# Fitting a nanobody to a SET domain methyltransferase

How can a binder cover a surface where greasy side chains lie among acidic ones? Burying hydrocarbon is favorable, but a carboxylate stripped of water needs a new polar partner. This site, on a SET domain-containing protein-lysine N-methyltransferase from a Chitinophagaceae bacterium, poses both problems at once.

Target sequence: MLTQTAAAQGRTIISSHGNTAVWEDQANGQRALYAASAIDAGACIAEFHAAAIMHTPSYLTVQKDDDEHIHLSPAHLQYVNHSCAPNAFFDTTYMSLIALKPIAAGEEITFFYPSSEWDMAQSFSCRCGSEQCLGEIKGAAHLPADVLIRYHLTDYINRKIQQSCSERH

Starting nanobody: DVQLVESGGGVVQPGGSLRLSCVASGYISNIYVLGWYRQAPGKEREKVAHIYIGLSPKYADSAKGRFTISRDESKNTVYLQMNSLRPEDTAAYYCRAGSTTLPLYYWGQGTLVTVSS

In silico complex, binder last:
């Protein structure tokens, strides 16, 4: 069933991880994490820990503090891509990836990169396709408050916002 | 909207025990995690223990072996049983809930624990 869904979307299953699977796009080789079965809102998709702690970010890390960028374990979590309308959240306080809403079988699991990343070394142009797509993704430091209030943010990002906030707005 | 009300704090001698309670009310169906934090005078607030709905409890190193977090699902209550209390456990203790809807976190008002002779 899941194999048929992946093939219908032009993707191949690379690996399976309980109720999730990594799919690879046949056209461009890009990978993403997908729900293998339905996931309820509030469910823990995966517990994670730091396989390594880096002082600088890379495309494989999630930021936990100013100088703390972690490589995720289990490693398949590196494949959770960005969306401006995410269905999941990397809660770095409790070290768990949680579902923010119901996620159907065959649906991509996504998170909001600025929810954990303060000031990204390299921005990128978002192709999530959502109605509220922000366009360029640079980290939370580059977003106005009326955008940030719409998202679940880590304790780290909320702390950074508070530290930077003496604004008139 | 979620409201959290802590109780059970007080003054206790070293080696004593206390049980803290936190009653959650309101739109609690969206809560996925409950936890206890504490803040000693002059220190930053720190996590003591937490419990995800459906997962085993987790503890800070300072709490392991002495404190136990538990839930009574029927009463929407989370407890912190604190045994073998030490003067360094003196702090305001706060209940925290995490929600899948915004706002992400709710805090209780806190309950004071003083460990002194």
């Amino acid at each position: 069933m899941l194999t048929q869904t992946a093939a219908a979307q032009g993707r191949t299953i690379i690996s399976s991880h309980g109720n999730t699977a990594v799919w690879e796009d046949q056209a461009n080789g890009q990978r993403a994490l997908y729900a293998a079965s339905a996931i309820d809102a509030g469910a823990c998709i995966a517990e994670f820990h730091a396989a390594a702690i880096m002082h600088t970010p890379s495309y494989l890390t999630v930021q936990k503090d100013d100088d703390e960028h972690i490589h995720l374990s289990p490693a398949h979590l590196q494949y959770v891509n960005h969306s401006c309308a995410p269905n999941a959240f990397f809660d770095t306080t409790y070290m768990s990836l949680i579902a923010l809403k119901p996620i159907a079988a065959g649906e991509e699991i996504t998170f909001f990169y600025p929810s954990s990343e303060w000031d990204m070394a390299q921005s990128f142009s978002c192709r999530c396709g959502s109605e509220q797509c922000l366009g360029e993704i640079k980290g939370a430091a580059h977003l106005p408050a009326d955008v940030l209030i719409r998202y679940h943010l880590t304790d780290y990002i909320n702390r950074k916002i508070q530290q930077s906030c003496s604004e008139r707005h | 909207d979620v409201q959290l009300v802590e109780s059970g704090g007080g003054v206790v001698q070293p080696g004593g025990s206390l049980r803290l309670s936190c009653v959650a009310s309101g739109y609690i169906s969206n809560i996925y995690v409950l936890g206890w934090y504490r803040q000693a005078p002059g220190k930053e607030r720190e996590k003591v223990a937490h419990i995800y709905i459906g997962l085993s409890p987790k503890y800070a190193d300072s709490a392991k072996g002495r404190f136990t977090i538990s839930r009574d699902e029927s009463k929407n209550t989370v407890y912190l049983q604190m045994n073998s209390l030490r003067p360094e456990d003196t702090a305001a203790y706060y209940c925290r809930a995490g929600s899948t809807t915004l706002p992400l976190y709710y805090w209780g008002q806190g309950t004071l624990v003083t460990v002194s002779s």

Numbering runs sequentially along each chain, without an antibody scheme. At the start, the binder's CDR2 loop lies near target C44 and E47, CDR1 reaches target D91 and I98, and CDR3 follows the target loop around H152. Binder V33, Y37, K47, H50, Y52 and Y105 surround target Y94.

All structures and binding effects here are computed, and none has been tested in an experiment. Each design modifies the current lead, initially the starting nanobody.

## Design 1: Y32→R/L55→I

Binder Y32 in CDR1 touches target G42 and I98 and hydrogen-bonds to D91, while binder L55 in CDR2 meets target C44 and E47. What happens with arginine and isoleucine in their places?

Result: The pair comes out far behind in the prediction, with no reliable bound arrangement. Losing the aromatic ring may matter, but the replacements cannot be judged separately.

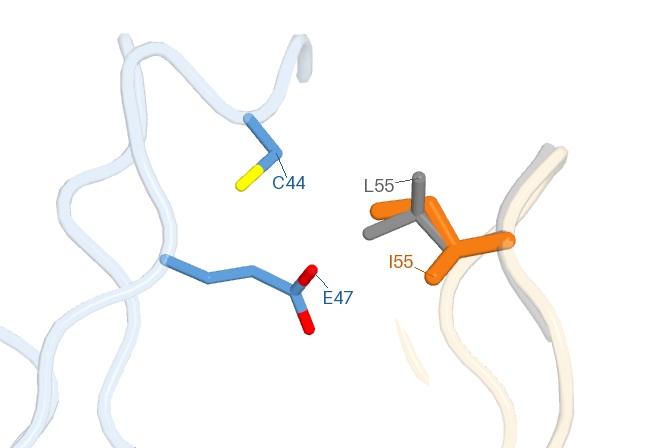
Binder L55→I is overlaid on the earlier pose, with the old side chain gray, the new one orange and target C44 and E47 blue. The close-ups each come from a single predicted structure, whose polar contacts are dashed; the text counts only contacts that most of the models share.

## Design 2: L102→Y

In CDR3, binder L102 rests against target R150, Y151 and H152. Does tyrosine suit this spot?

Result: Tyrosine is predicted to impair binding severely. No dependable pose emerges, so crowding by the larger ring is only a possible explanation.

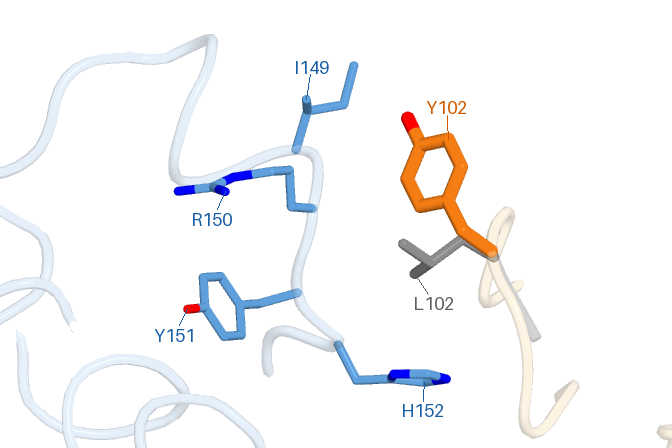
Binder L102→Y is shown beside target I149, R150, Y151 and H152.

## Design 3: Y52→R

Binder Y52 in CDR2 contacts target Y94, S96 and I98, with a hydrogen bond to S96. How does arginine compare?

Result: Arginine comes out ahead in the prediction, giving a new lead. It keeps the bond to target S96 and forms a salt bridge with target E47, which binder L55 stops touching. Pairing with that acid probably outweighs the lost ring contacts.

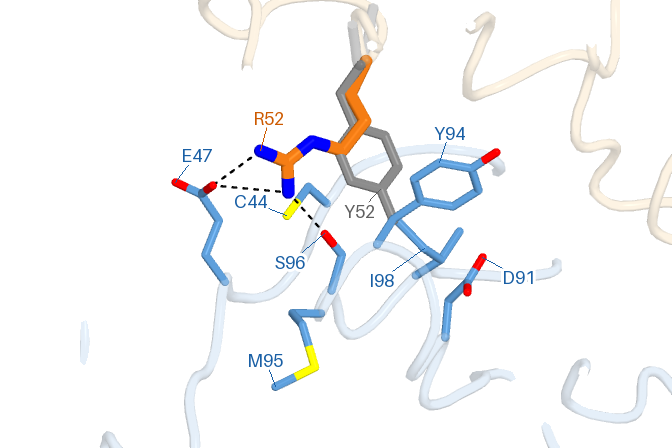
Binder Y52→R appears with target residues including E47, Y94, S96 and I98.

## Design 4: T100→V/L102→S

Binder T100 in CDR3 touches target L100 and bonds through its backbone to target H152. Binder L102 lies along target R150 to H152. What if the first becomes nonpolar and the second small and polar?

Result: Together they are predicted to improve binding, and both are carried forward. Binder V100 touches target G42 and L100, while the backbone of binder S102 bonds to target H152. Binder T101 and L104 lose contacts, and L55 regains target E47. Valine may suit the nonpolar patch better, although neither replacement is tested alone.

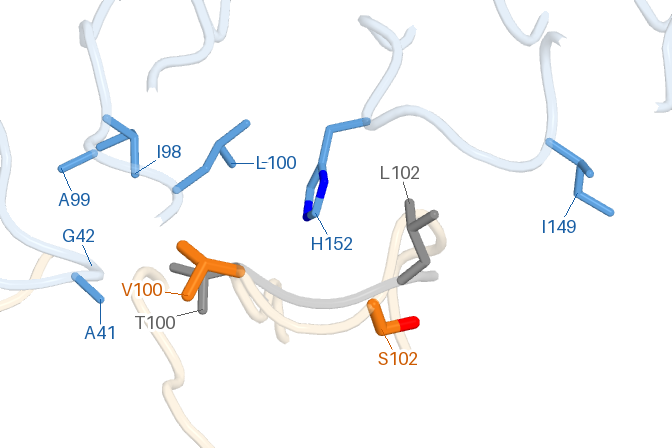
Binder T100→V/L102→S is drawn near target G42, L100, I149 and H152.

## Design 5: H50→L/S102→K

Binder H50 in CDR2 leans against target Y94, and binder S102 has its backbone bond to target H152. How do leucine and lysine fare?

Result: This design falls far behind the current lead in the prediction. Leucine still meets target Y94, and lysine touches target R150 and H152 and bonds to the backbone of I149 and R150. Other contacts come and go, with binder Y32, K47 and L55 losing some packing, but these shifts do not clearly explain the drop.

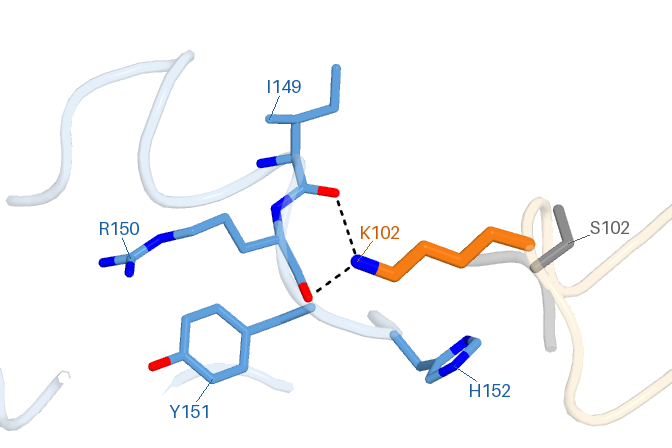
Binder S102→K is shown along target I149 through H152.

## Design 6: V33→Y/S99→P

Binder V33 in CDR1 touches target Y94, and the backbone of binder S99 in CDR3 bonds to target H152. What do tyrosine and proline do here?

Result: The prediction puts them far behind, without a trustworthy pose. Tyrosine could crowd target Y94, or proline, which restricts the backbone and lacks an amide hydrogen, could disturb CDR3.

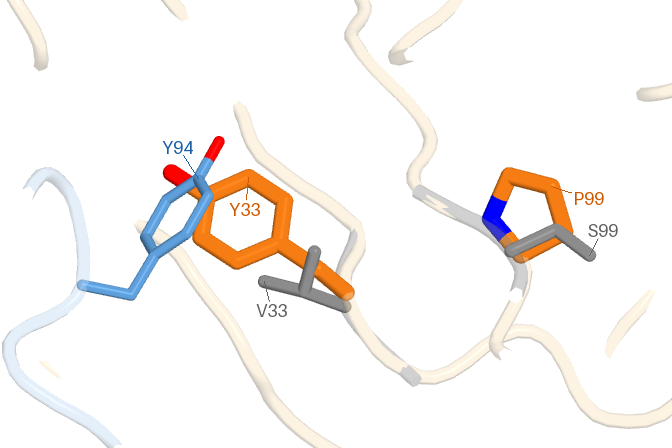
Binder V33→Y/S99→P is overlaid on the earlier pose with target Y94.

## Design 7: L55→G

Binder L55 contacts target C44 and E47. What follows from removing its side chain?

Result: Glycine is predicted to improve binding and joins the current lead. It makes no lasting target contact, but binder R52 now rests against target C44. The extra room or backbone freedom may help CDR2 settle.

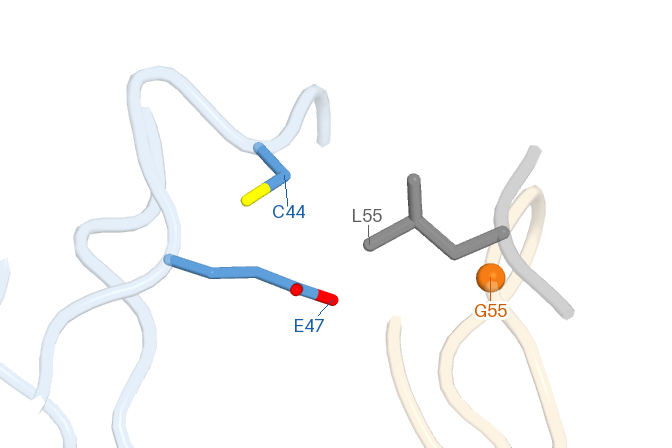
Binder L55→G appears beside target C44 and E47.

## Design 8: Y32→S

Binder Y32 still spans target G42 and I98 and bonds to D91. Can serine, which also carries a hydroxyl, do this job?

Result: Serine lands far behind in the prediction, and its complex is uncertain. It is probably too short to cover the patch and reach the acid.

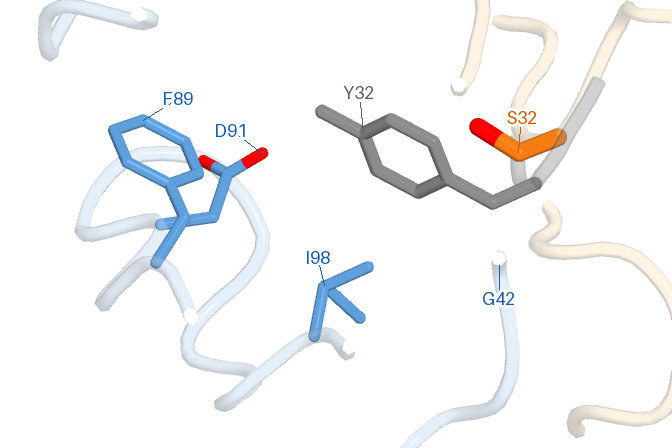
Binder Y32→S is shown with target G42, F89, D91 and I98.

## Design 9: Y32→L

Leucine offers hydrophobic bulk without a hydroxyl. How does it serve where binder Y32 meets target G42, I98 and D91?

Result: It is predicted to impair binding sharply, with no convincing placement of the nanobody. Taken with serine, this suggests that the position benefits from tyrosine's combination of ring, reach and polar tip.

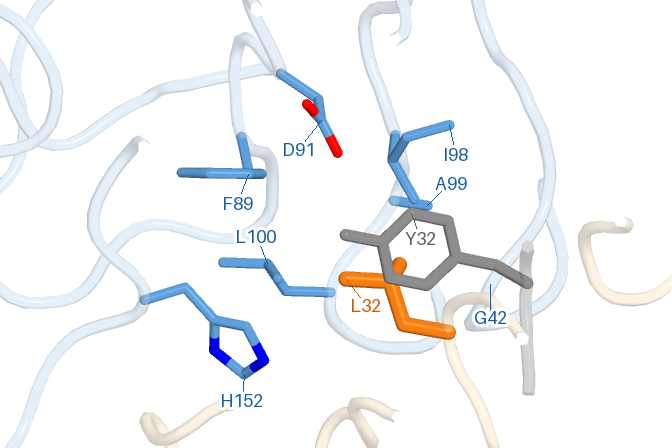
Binder Y32→L is drawn among target residues including G42, F89, D91 and I98.

## Design 10: V33→W

Binder V33 presents a small branched side chain to target Y94. What does tryptophan's broad ring change?

Result: Tryptophan comes out far behind in the prediction and yields no reliable pose. As with the earlier tyrosine here, the space may be too tight for an aromatic group.

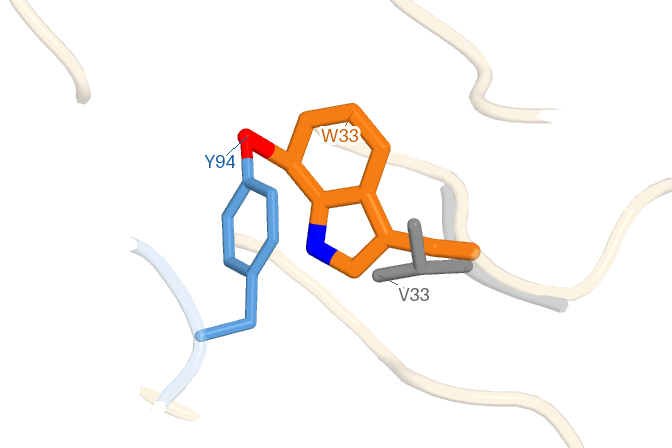
Binder V33→W appears next to target Y94.

## Design 11: R52→L/P57→T

Binder R52 touches target C44 and forms a salt bridge with E47, while binder P57, also in CDR2, has no consistent target contact. What happens with leucine and threonine?

Result: The pair comes out ahead in the prediction and becomes the current lead. Leucine nestles against target C44, E47 and S96, while threonine makes no lasting contact. Target E47 gains a hydrogen bond from binder S56 and a salt bridge from binder K58. The loop may now divide packing and charge pairing more effectively, through either replacement or both.

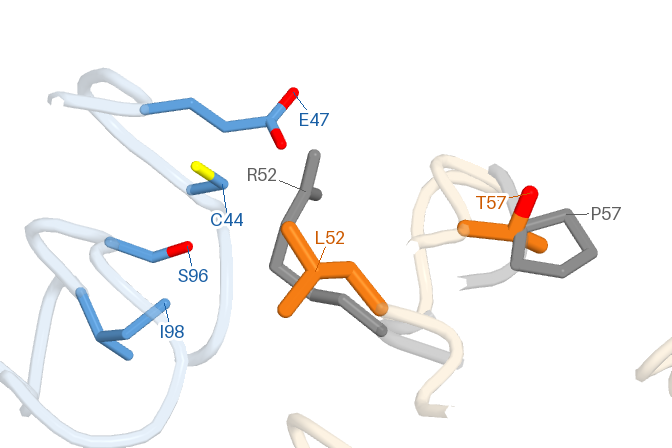
Binder R52→L/P57→T is shown with target C44, E47, S96 and I98.

## Design 12: R96→G/Y105→F

In CDR3, binder R96 hydrogen-bonds to target Y94 and forms a salt bridge with D155. Binder Y105 touches target Y94 and bonds to D91. How do glycine and phenylalanine compare?

Result: They are predicted to impair binding greatly. Phenylalanine keeps the contact with target Y94, but the polar bonds from both positions vanish. Depriving the acids of these partners is the likely cost.

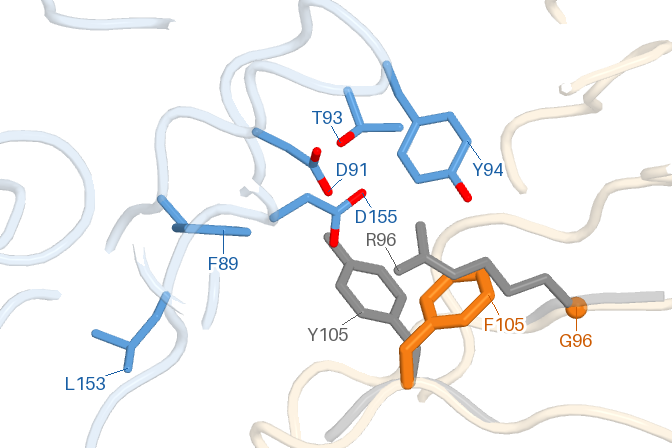
Binder R96→G/Y105→F is drawn near target F89, D91, Y94 and D155.

## Design 13: L52→R/S99→N

Binder L52 meets target C44, E47 and S96, and binder S99 bonds through its backbone to target H152. What does restoring arginine do alongside a new asparagine?

Result: The combination ends up far behind in the prediction. Asparagine keeps the backbone bond, and arginine pairs with target E47 as binder K58 loses that salt bridge. Arginine's earlier advantage was over tyrosine in a different loop sequence; here it may merely displace lysine, or asparagine may be responsible.

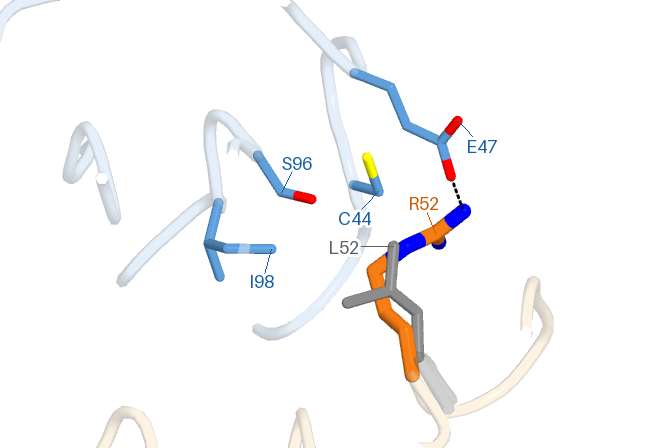
Binder L52→R appears with target C44, E47, S96 and I98.

## Design 14: R96→Y

Binder R96 links target Y94 and D155. Can tyrosine, a neutral hydrogen-bond donor, take over?

Result: In the prediction it finishes far behind, with no well-defined complex. Losing the positive charge or the flexible reach toward target D155 could explain this.

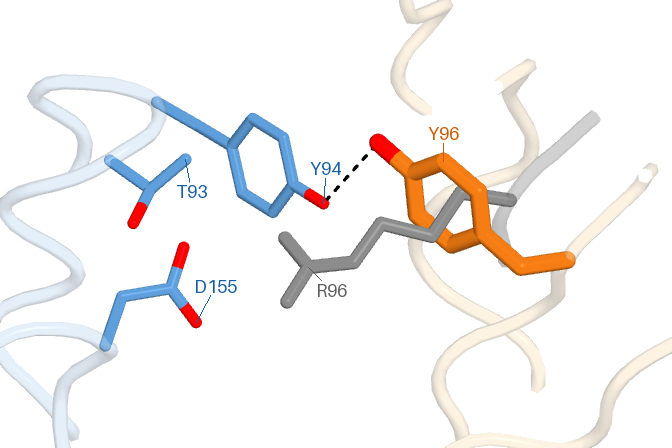
Binder R96→Y is shown beside target T93, Y94 and D155.

## Design 15: R96→K/V100→A

Lysine preserves the charge of binder R96 beside target Y94 and D155, while alanine trims binder V100 against target L100. What comes of these conservative replacements?

Result: They are predicted to impair binding substantially. Lysine retains both polar interactions, and alanine still touches target L100 and adds a backbone bond to H152. Binder L52 loses target C44, but the contacts hardly account for so large an effect.

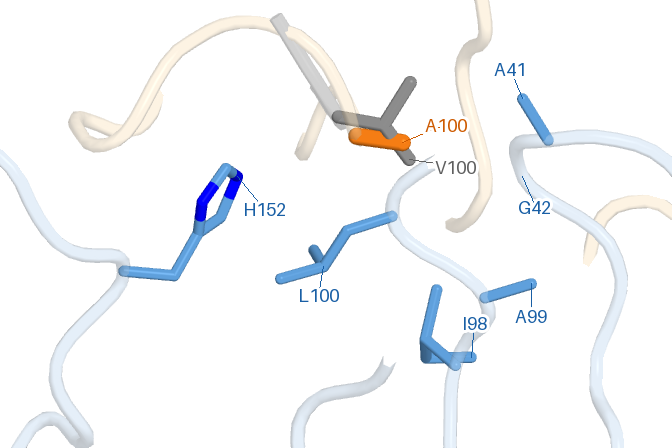
Binder V100→A is drawn with target residues including G42, L100 and H152.

## Design 16: Y32→D/L52→D

Binder Y32 meets target G42, D91 and I98, and binder L52 meets target C44, E47 and S96. How does aspartate fare at both positions?

Result: This design comes out far behind in the prediction and lacks a credible pose. Each replacement removes packing surface and would put negative charge near a target acid, so repulsion plausibly contributes.

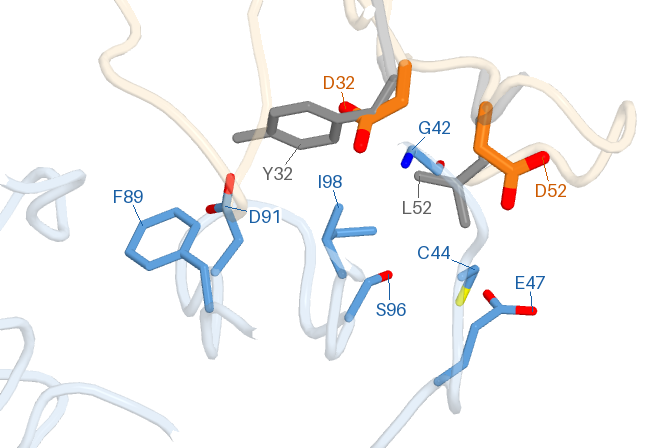
Binder Y32→D/L52→D is overlaid on the earlier pose near target C44, E47, D91 and I98.

## Design 17: R96→M/P103→L

Binder R96 bonds to target Y94 and D155, while binder P103 in CDR3 only grazes target I149, Y151 and H152. What do hydrophobic methionine and leucine bring?

Result: The pair is predicted to impair binding heavily. Methionine touches target Y94 and leucine touches target H152, but the salt bridge disappears, and binder Y32, K47 and L52 lose some packing. A new hydrogen bond from binder Y105 to target D155 apparently cannot compensate.

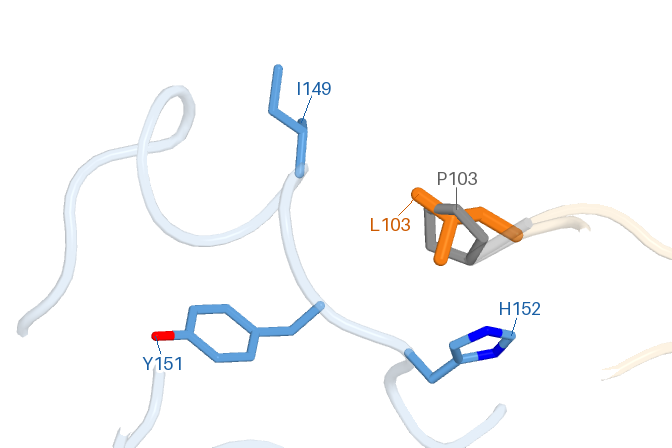
Binder P103→L appears beside target I149, Y151 and H152.

## The final design: Y52→L/L55→G/P57→T/T100→V/L102→S

Design 11 is the overall best and comes out far ahead of the starting nanobody in the prediction, with a confidently modeled interface.

Final sequence: DVQLVESGGGVVQPGGSLRLSCVASGYISNIYVLGWYRQAPGKEREKVAHILIGGSTKYADSAKGRFTISRDESKNTVYLQMNSLRPEDTAAYYCRAGSVTSPLYYWGQGTLVTVSS

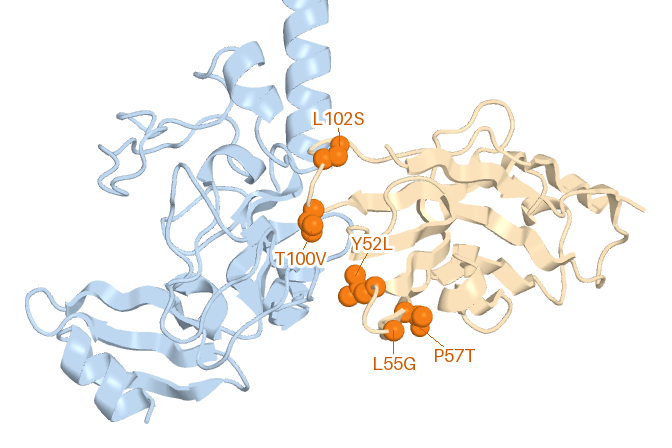
The whole final complex shows the target in pale blue, the binder in pale orange and side chains that differ from the start as orange spheres.

## What this target wants from a binder

The predictions favor polar partners for the target's acids: binder Y32 and Y105 for target D91, binder R96 for target D155, and binder S56 and K58 for target E47. Single replacements support keeping tyrosine at binder position 32, arginine at 96 and compact valine at 33. That valine helps binder Y37, K47, H50 and Y105 enclose target Y94.

In CDR2, the models favor glycine at 55 and leucine at 52 together with threonine at 57. In CDR3, they favor valine at 100 against target L100, with serines at 99 and 102 bonding through their backbones to target H152, though this evidence comes largely from paired replacements.

The predictions argue against aromatic bulk at binder positions 33 and 102, acidic side chains facing the target's acids, and trading polar bonds for hydrophobic contact where no neighbor takes over the charge pairing.